Reading the interface between a minibinder and a lipoprotein

Let's begin with the surface our binder covers. The target is a lipoprotein, and the site spreads across its helices, strands and loops, where aromatic and aliphatic side chains lie among charged ones. The structures we will discuss are computed, and every change in binding is a prediction rather than a measurement.

Here is the target: MKRLSLALALLASPALAQDFSAGSTAKPWNLYAEQPAFFEAKVVDLLCELTGDCPADCGAGKRQLGLLRSADNVMVLPLKNGQPVFSGAAADLAPYCGQTVEVDGLLIDDPDLGAKHVYQVQKIRLPGSEWETANRFTKVWEEENPEATGKGPWFRRDPRVLDHIEDRGYLGLGLEVDEAFIKEWF

And here is the starting binder, 64 residues long: KLSKEMKKDIFDIFAAFFVKSDITDEELKKYLTKEIIKKAKKDPKVLQKPEFHIQNALVEYLSQ

Computed backbone of the complex, before any changes:
């Protein structure tokens, strides 16, 4: 191949990079190094995409979901309100399992926090449909857990998480192994 | 060192992460836990958003 092919590759990188801020109406958070971002992506089960273990329905809300961005095949990792990403985005994304959607929100690339390709999703839609607010997790969680008590974020009140801690320890390795591991590191 | 409150916060997040992400592989859990704790001992800012570090470490591990 000619030396000009290397030059074309360099041109393709910057010239083909899409500015995802175009078309975004995302509201700023001002908590992180963030950029507004509107893009098309496929809603995927993260473990399915990374391992090939692919249950139907993206794991029925038990799996961490991702957004495989159509423009560059980057796996974008949705998050909700600074909560652990594995739960908040799932409530808003799971109805779209396996489908291509458009999303609007804040792309977070904050080296001080170790955030890479993290996305605070604010709106989601099938192309051509009306926007749906991607901010329903807390309400849905509270409706599904009306007897949950206590204060603080949902995961400290979630019955599944609390039962797991009691039965298998924080790491889920069994109470004895879990305790020994925790004591060794703290 | 890490305070008792910080230790509880980290482990609350580990528990929620593993349960709600359907992660059951014990070697993966050990890896993620060791990696994040090691980073937190070197740089306490990791504890501001440990879920970012856990998620990135998971993706890196599974992408190999």
């Amino acid at each position: 191949m000619k030396r000009l092919s290397l030059a074309l590759a360099l041109l393709a990188s910057p010239a083909l990079a899409q500015d995802f801020s175009a078309g975004s109406t995302a509201k700023p958070w001002n908590l992180y190094a963030e950029q507004p971002a509107f893009f098309e992506a496929k809603v995927v089960d993260l473990l399915c995409e990374l391992t090939g273990d692919c249950p139907a329905d993206c794991g029925a809300g038990k799996r961490q979901l991702g957004l495989l961005r159509s423009a560059d095949n980057v796996m974008v990792l949705p998050l909700k309100n600074g909560q652990p990403v594995f739960s908040g985005a799932a409530a808003d994304l799971a109805p779209y399992c396996g489908q291509t959607v458009e999303v609007d929100g804040l792309l977070i690339d904050d080296p001080d926090l170790g955030a890479k390709h993290v996305y605070q999703v604010q709106k989601i839609r099938l192309p051509g449909s009306e926007w749906e607010t991607a901010n329903r997790f807390t309400k849905v969680w509270e409706e599904e857990n009306p007897e949950a008590t206590g204060k603080g974020p949902w995961f400290r009140r979630d019955p599944r998480v609390l039962d797991h801690i009691e039965d298998r320890g924080y790491l889920g390795l069994g109470l004895e192994v879990d305790e020994a591991f925790i004591k060794e590191w703290f | 060192k890490l305070s008792k409150e910080m230790k509880k916060d980290i482990f609350d997040i580990f528990a929620a992460f593993f349960v709600k992400s359907d992660i059951t592989d014990e070697e993966l859990k050990k890896y993620l836990t060791k990696e994040i704790i090691k980073k937190a001992k070197k740089d306490p800012k990791v504890l501001q958003k440990p879920e970012f570090h856990i998620q990135n470490a998971l993706v890196e591990y599974l992408s190999q």

The binder's first helix runs past target Phe186, Tyr170, Phe155 and Phe86. Its second lies by target Leu173, Phe181 and Trp185, and its fourth by target Leu79, Val85 and Val118. We compare each mutant with the working design, meaning the best sequence so far.

We start in the first helix with K7D, and scoring it suggests far poorer binding. Binder Lys7 rests against target Phe186, whereas the aspartate mutant has no reliable placement on the target. Lysine can lay several methylenes against a ring, and aspartate may be too short and polar to do that. We keep Lys7.

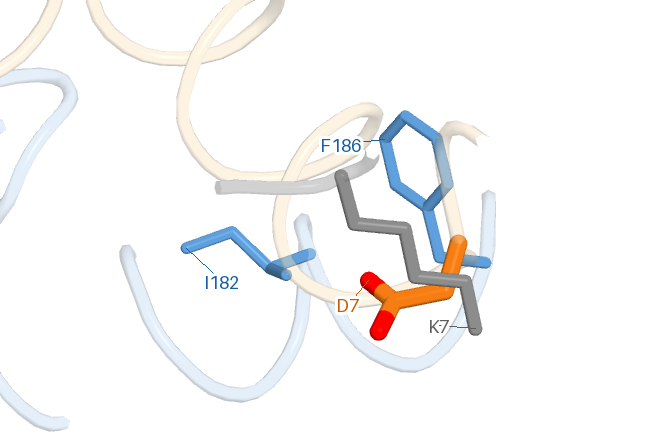
K7D laid onto the working design's pose, with the old side chain gray, the new one orange, and target Ile182 and Phe186 blue. Here and below, any dashes link polar atoms that lie close in one sampled model; the discussion ignores those that don't recur across predictions.

As a result of E51D, in the fourth helix, predicted affinity drops sharply. Binder Glu51 only grazes target Gly82 and Gln83, yet removing one methylene, with the charge preserved, leaves no convincing complex. Such light contacts don't explain the loss. Glu51 stays.

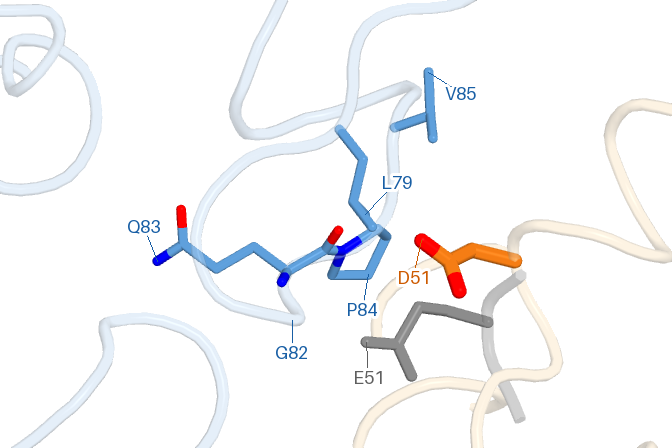
E51D beside target Gly82, Gln83 and Pro84.

When introduced together into the first helix, K7M and D12N greatly impair modelled binding. In the working design, Lys7 meets target Phe186, while Asp12 lies against target Phe155 and forms a salt bridge with Arg156. The mutant removes both charges and cannot be placed with confidence. We can't tell which mutation is responsible, and we take neither.

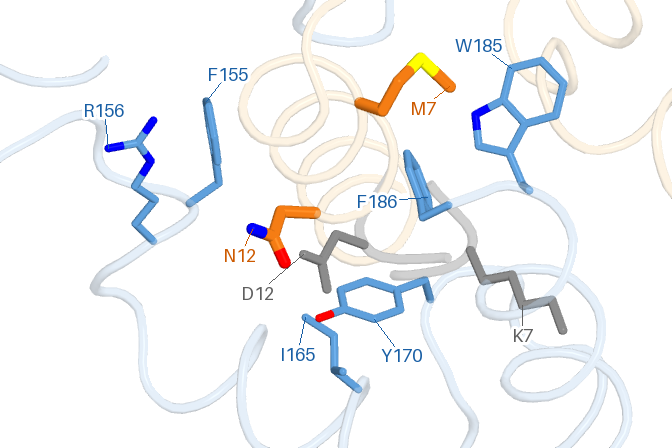
K7M and D12N with target Phe155, Arg156 and Phe186.

Introduced into the binder, K20E and Q55F leave predicted affinity about the same. At the end of the first helix, Lys20 pairs with target Asp158 but sits near the positive Arg160. Glutamate reverses this, pairing with Arg160 and facing a like charge in Asp158. In the fourth helix, phenylalanine trades Gln55's hydrogen bond to target Gln64 for packing against Leu46 and Leu77, while binder Val59 loses touch with Leu77. Gains and losses may cancel, and the working design stands.

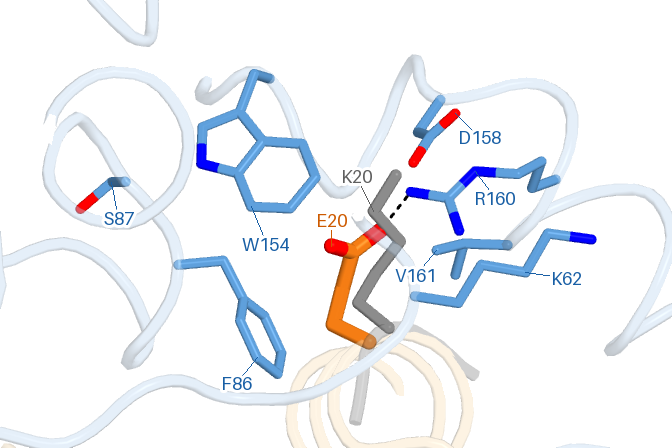
K20E among target Phe86, Trp154, Asp158 and Arg160.

Scoring A15K suggests much weaker binding. Binder Ala15, in the first helix, nestles against target Ile165 and Tyr170 and shares a backbone hydrogen bond with the tyrosine. With lysine, no dependable bound arrangement emerges. There is probably too little room here for a long, charged side chain, so we retain alanine.

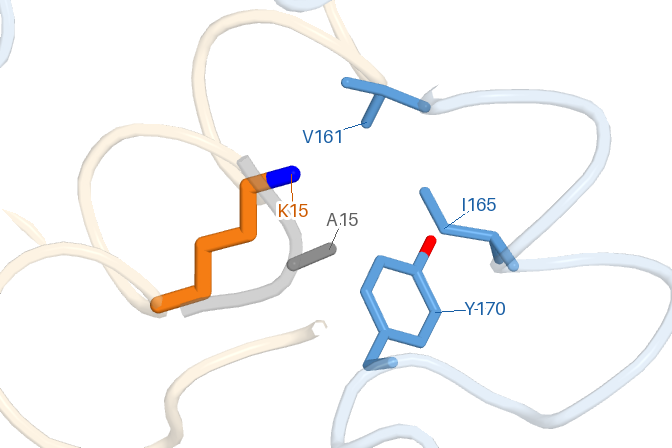
A15K laid onto the working design's pose, near target Val161, Ile165 and Tyr170.

With E51L, computed affinity falls steeply. Leucine replaces the glutamate that brushes target Gly82 and Gln83, and the binder's position becomes uncertain. Neither a shorter acid nor a hydrophobe substitutes for Glu51, so perhaps both reach and charge matter, though the contacts don't show why. We leave it alone.

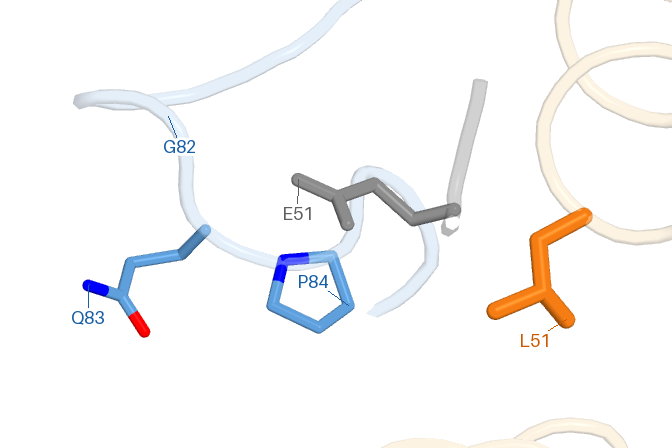
E51L laid onto the working design's pose, beside target Gly82, Gln83 and Pro84.

When introduced into the fourth helix, L58G is predicted to impair binding severely. Binder Leu58 has no lasting contact with the target, but the mutant finds no clear way to dock. Glycine is a poor helix former and offers no side chain for packing, so the damage may be to the binder's own fold. Leu58 remains.

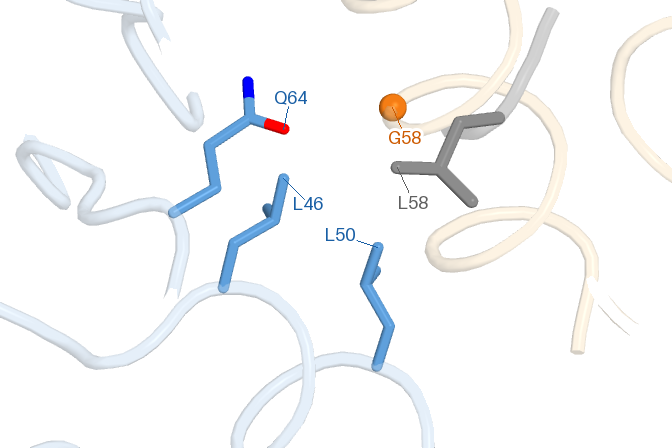
L58G laid onto the working design's pose, with target Leu46, Leu50 and Gln64.

Placed in the third helix, K45Y gives an expected affinity that is badly compromised. Binder Lys45 scarcely reaches target Asp112, and the tyrosine mutant yields no trustworthy complex. A longer-range attraction between the charges might be lost, but that is a thin explanation for so large an effect. We keep the lysine.

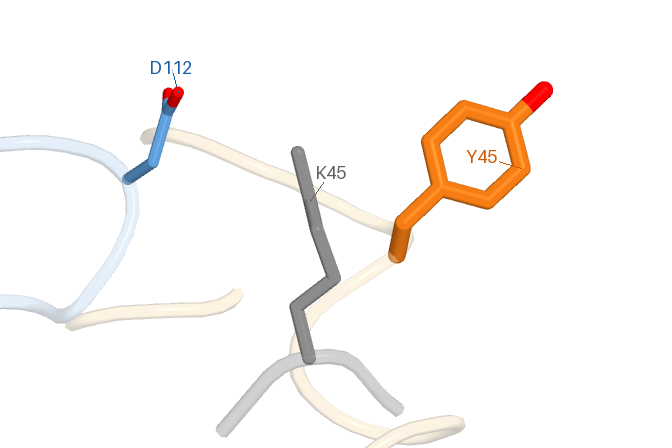
K45Y laid onto the working design's pose, near target Asp112.

Scoring K20R points to far poorer binding. Binder Lys20 lies against target Trp154 and Val161 while pairing with Asp158, and with arginine the binder has no well-defined seat. The charge is unchanged, and glutamate is tolerated here alongside Q55F, so the trouble may be fitting a bulky guanidinium group next to target Arg160. Lys20 stays.

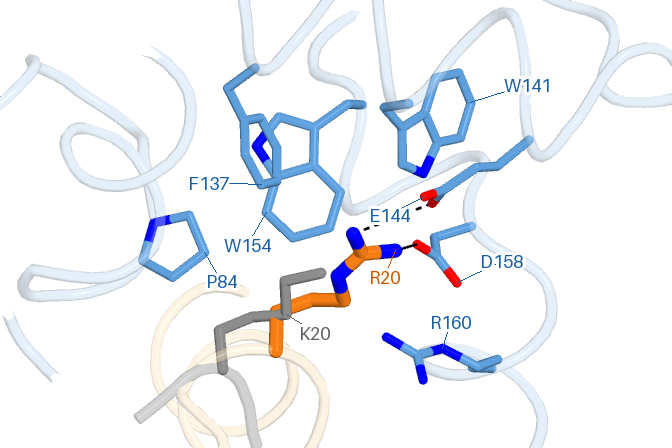
K20R with target Trp154, Asp158 and Arg160.

As a result of I13M and D22G, predicted affinity increases. In the first helix, Ile13 touches target Phe155, and the longer, flexible methionine reaches Pro84 and Phe86 as well. In the following loop, glycine gives up most of Asp22's contact with target Lys62, while neighbouring binder Ser21 gains a backbone hydrogen bond to target Gln64. Some packing is lost elsewhere, including that of binder Asp12 on target Phe155. Wider hydrophobic coverage and a more pliable loop could both contribute, and we can't divide the credit. Both mutations enter the working design.

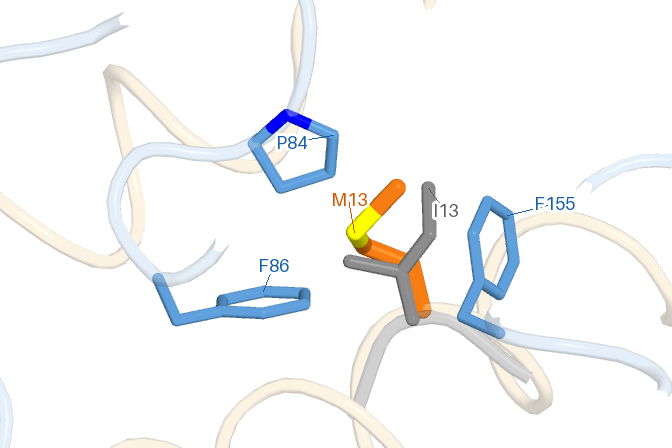
I13M with target Pro84, Phe86 and Phe155.

When introduced into this new working design, L2V and A16E have essentially no effect on modelled binding. Near the binder's N terminus, neither leucine nor valine holds on to the target. In the first helix, glutamate keeps Ala16's contacts with target Phe86 and Phe155, loses Val161 and adds a hydrogen bond to Ser87. Binder Met13 also slips off target Phe155. It looks like an even trade, and we adopt neither mutation.

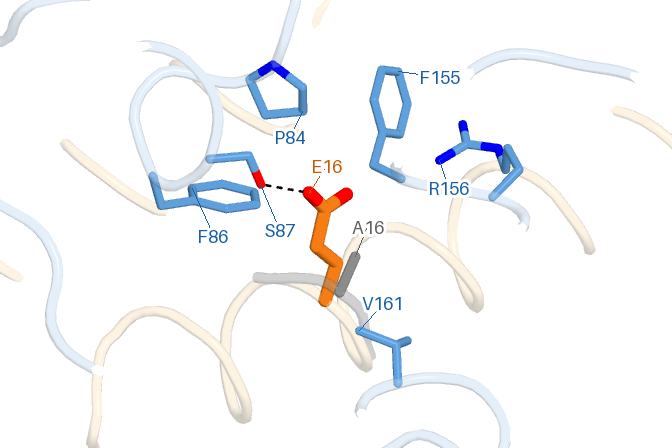
A16E among target Phe86, Ser87, Phe155 and Val161.

Introduced where the first helix runs into the loop, S21L and G22W give a greatly reduced predicted affinity. Leucine settles against target Gln64 and Phe86, and tryptophan leans on Lys62, which glycine hardly touches. However, the backbone hydrogen bond from binder Ser21 to target Gln64 disappears. The added bulk may keep the two backbones apart, though either mutation could be responsible. We set both aside.

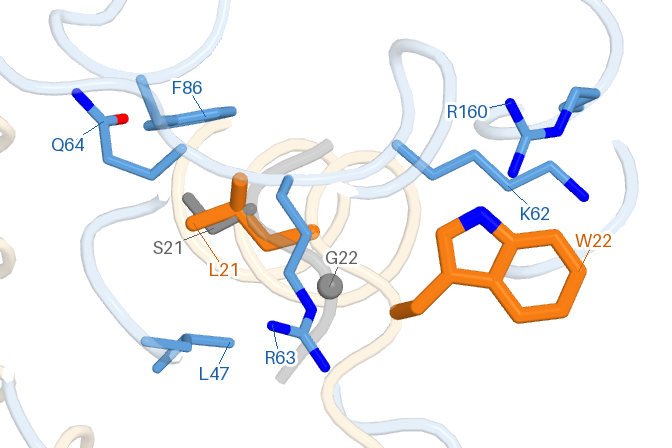
S21L and G22W with target Lys62, Gln64 and Phe86.

Scoring A15D with F52I suggests a large loss of binding. Binder Ala15 sits against target Ile165 and Tyr170, while Phe52, in the fourth helix, covers target Leu79, Val118 and the loop from Leu113 to Ala115. The mutant can't be positioned reliably. Burying an acid could be costly, as could replacing a broad ring with a smaller, branched side chain, and this pair doesn't separate the two. Neither goes forward.

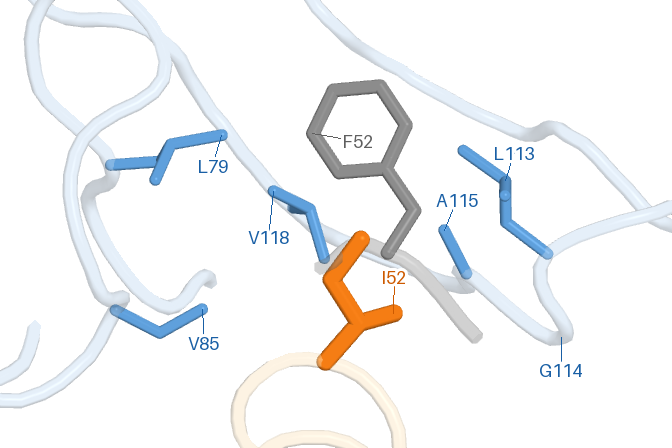
F52I among target Leu79, Leu113, Ala115 and Val118.

As a result of G22E, computed affinity decreases. Glutamate in this loop makes firmer contact with target Lys62 than glycine does, but binder Ser21 loses its backbone hydrogen bond to target Gln64. Notice that the bond appears with glycine at position 22 and is missing from the designs carrying aspartate, tryptophan or glutamate. Glycine plausibly allows the backbone shape it requires, and we keep it.

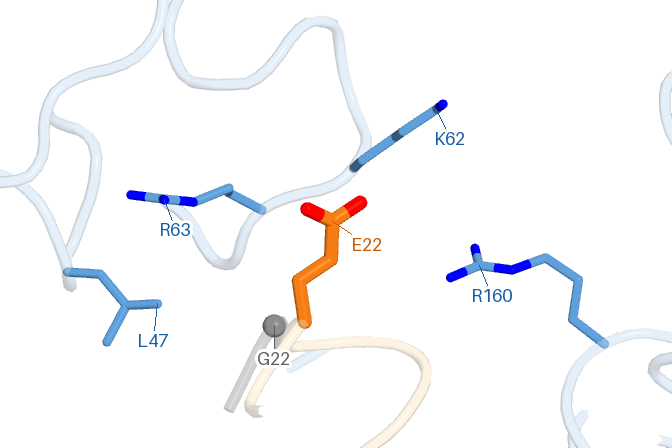
G22E near target Leu47, Lys62 and Arg63.

When introduced into the first helix, D9N makes no appreciable difference to predicted binding. The salt bridge from binder Asp9 to target Arg156 becomes a hydrogen bond to the same arginine. A neutral polar partner seems to be enough, but with nothing gained, we stay with aspartate.

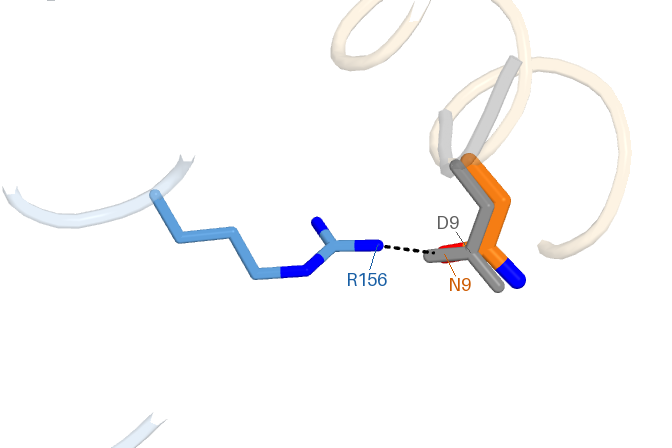
D9N beside target Arg156.

Introduced one turn further along, D12L gives an improved predicted affinity. Binder Asp12 has a salt bridge with target Arg156. Leucine gives that up, still lies against the arginine, and adds contact with target Phe155. Nonpolar packing may be worth more here than an ion pair, which has to pay for shedding water, especially as binder Asp9 already offers Arg156 a countercharge. Leu12 joins the working design.

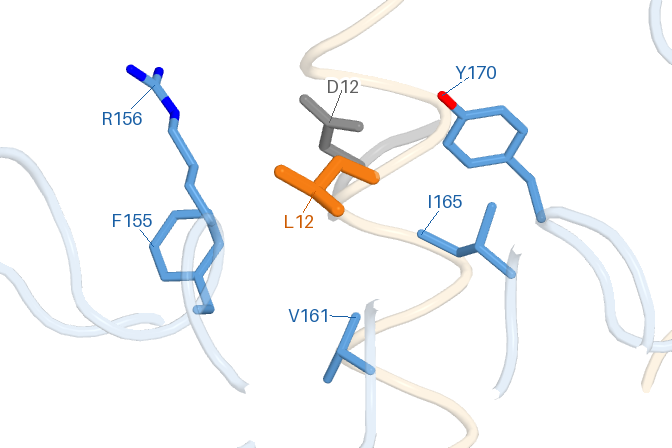
D12L with target Phe155 and Arg156.

Scoring F11L, also in the first helix, suggests better binding. Binder Phe11 contacts target Tyr170, Ile182 and Trp185. Leucine keeps the first two and exchanges Trp185 for Leu171 and Phe186. Binder Ile10, Phe14 and Thr33 now close around target Phe186 too, although binder Ile37 loses target Trp185. The smaller side chain apparently lets the surrounding residues fit together more closely. We carry it forward.

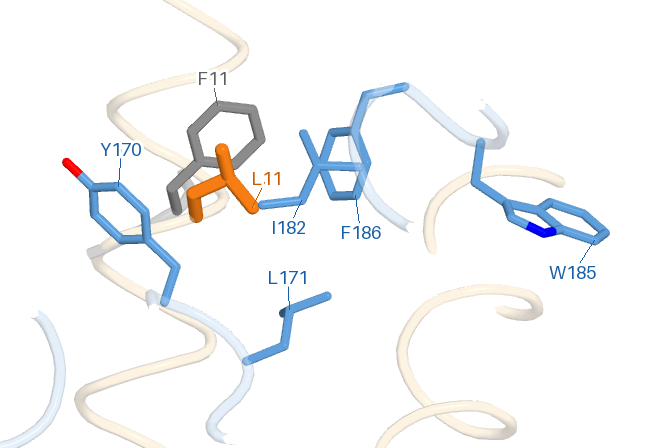
F11L among target Tyr170, Leu171, Ile182, Trp185 and Phe186.

That brings us to the best design of the series. It carries F11L, D12L, I13M and D22G, its interface is modelled with confidence, and it is predicted to bind far better than the starting design.

Here is its sequence: KLSKEMKKDILLMFAAFFVKSGITDEELKKYLTKEIIKKAKKDPKVLQKPEFHIQNALVEYLSQ

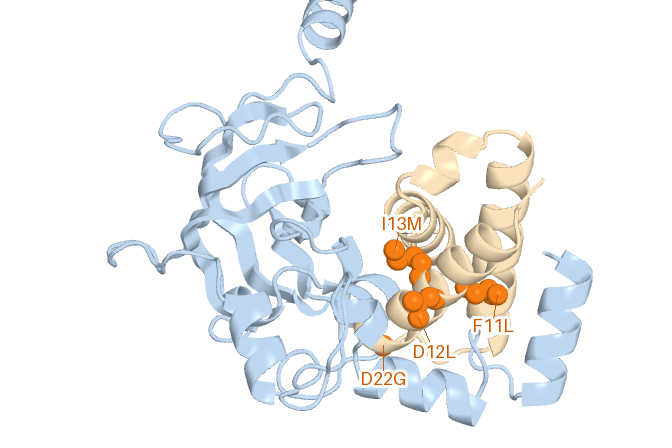
The whole final complex, with the target pale blue, the binder pale orange, and side chains that differ from the start as orange spheres.

So what does this target want from a binder? The predictions favor a first helix with a closely fitted hydrophobic face. That means leucine at 11 for target Tyr170, Leu171, Ile182 and Phe186, leucine at 12 along target Arg156, and a small alanine at 15 against target Ile165 and Tyr170. Methionine at 13 covers target Phe86 and Phe155, though it is never tested alone. After the helix, they favor glycine at 22, with binder Ser21 bonded to the backbone of target Gln64.

Around that face, they favor keeping lysine at 7 against target Phe186, and either an acid or an amide at 9 for target Arg156. In the fourth helix, binder Phe52 occupies the hydrophobic patch by target Leu79 and Val118, and binder Glu51 ends up against target Pro84 and Phe86.

They argue against charged side chains at 15, bulk at 21 and 22, arginine at 20 and glycine at 58. And they urge care with residues such as binder Lys45 and Glu51, which hardly touch the target in the starting design, yet lose much of its predicted binding with every replacement tried.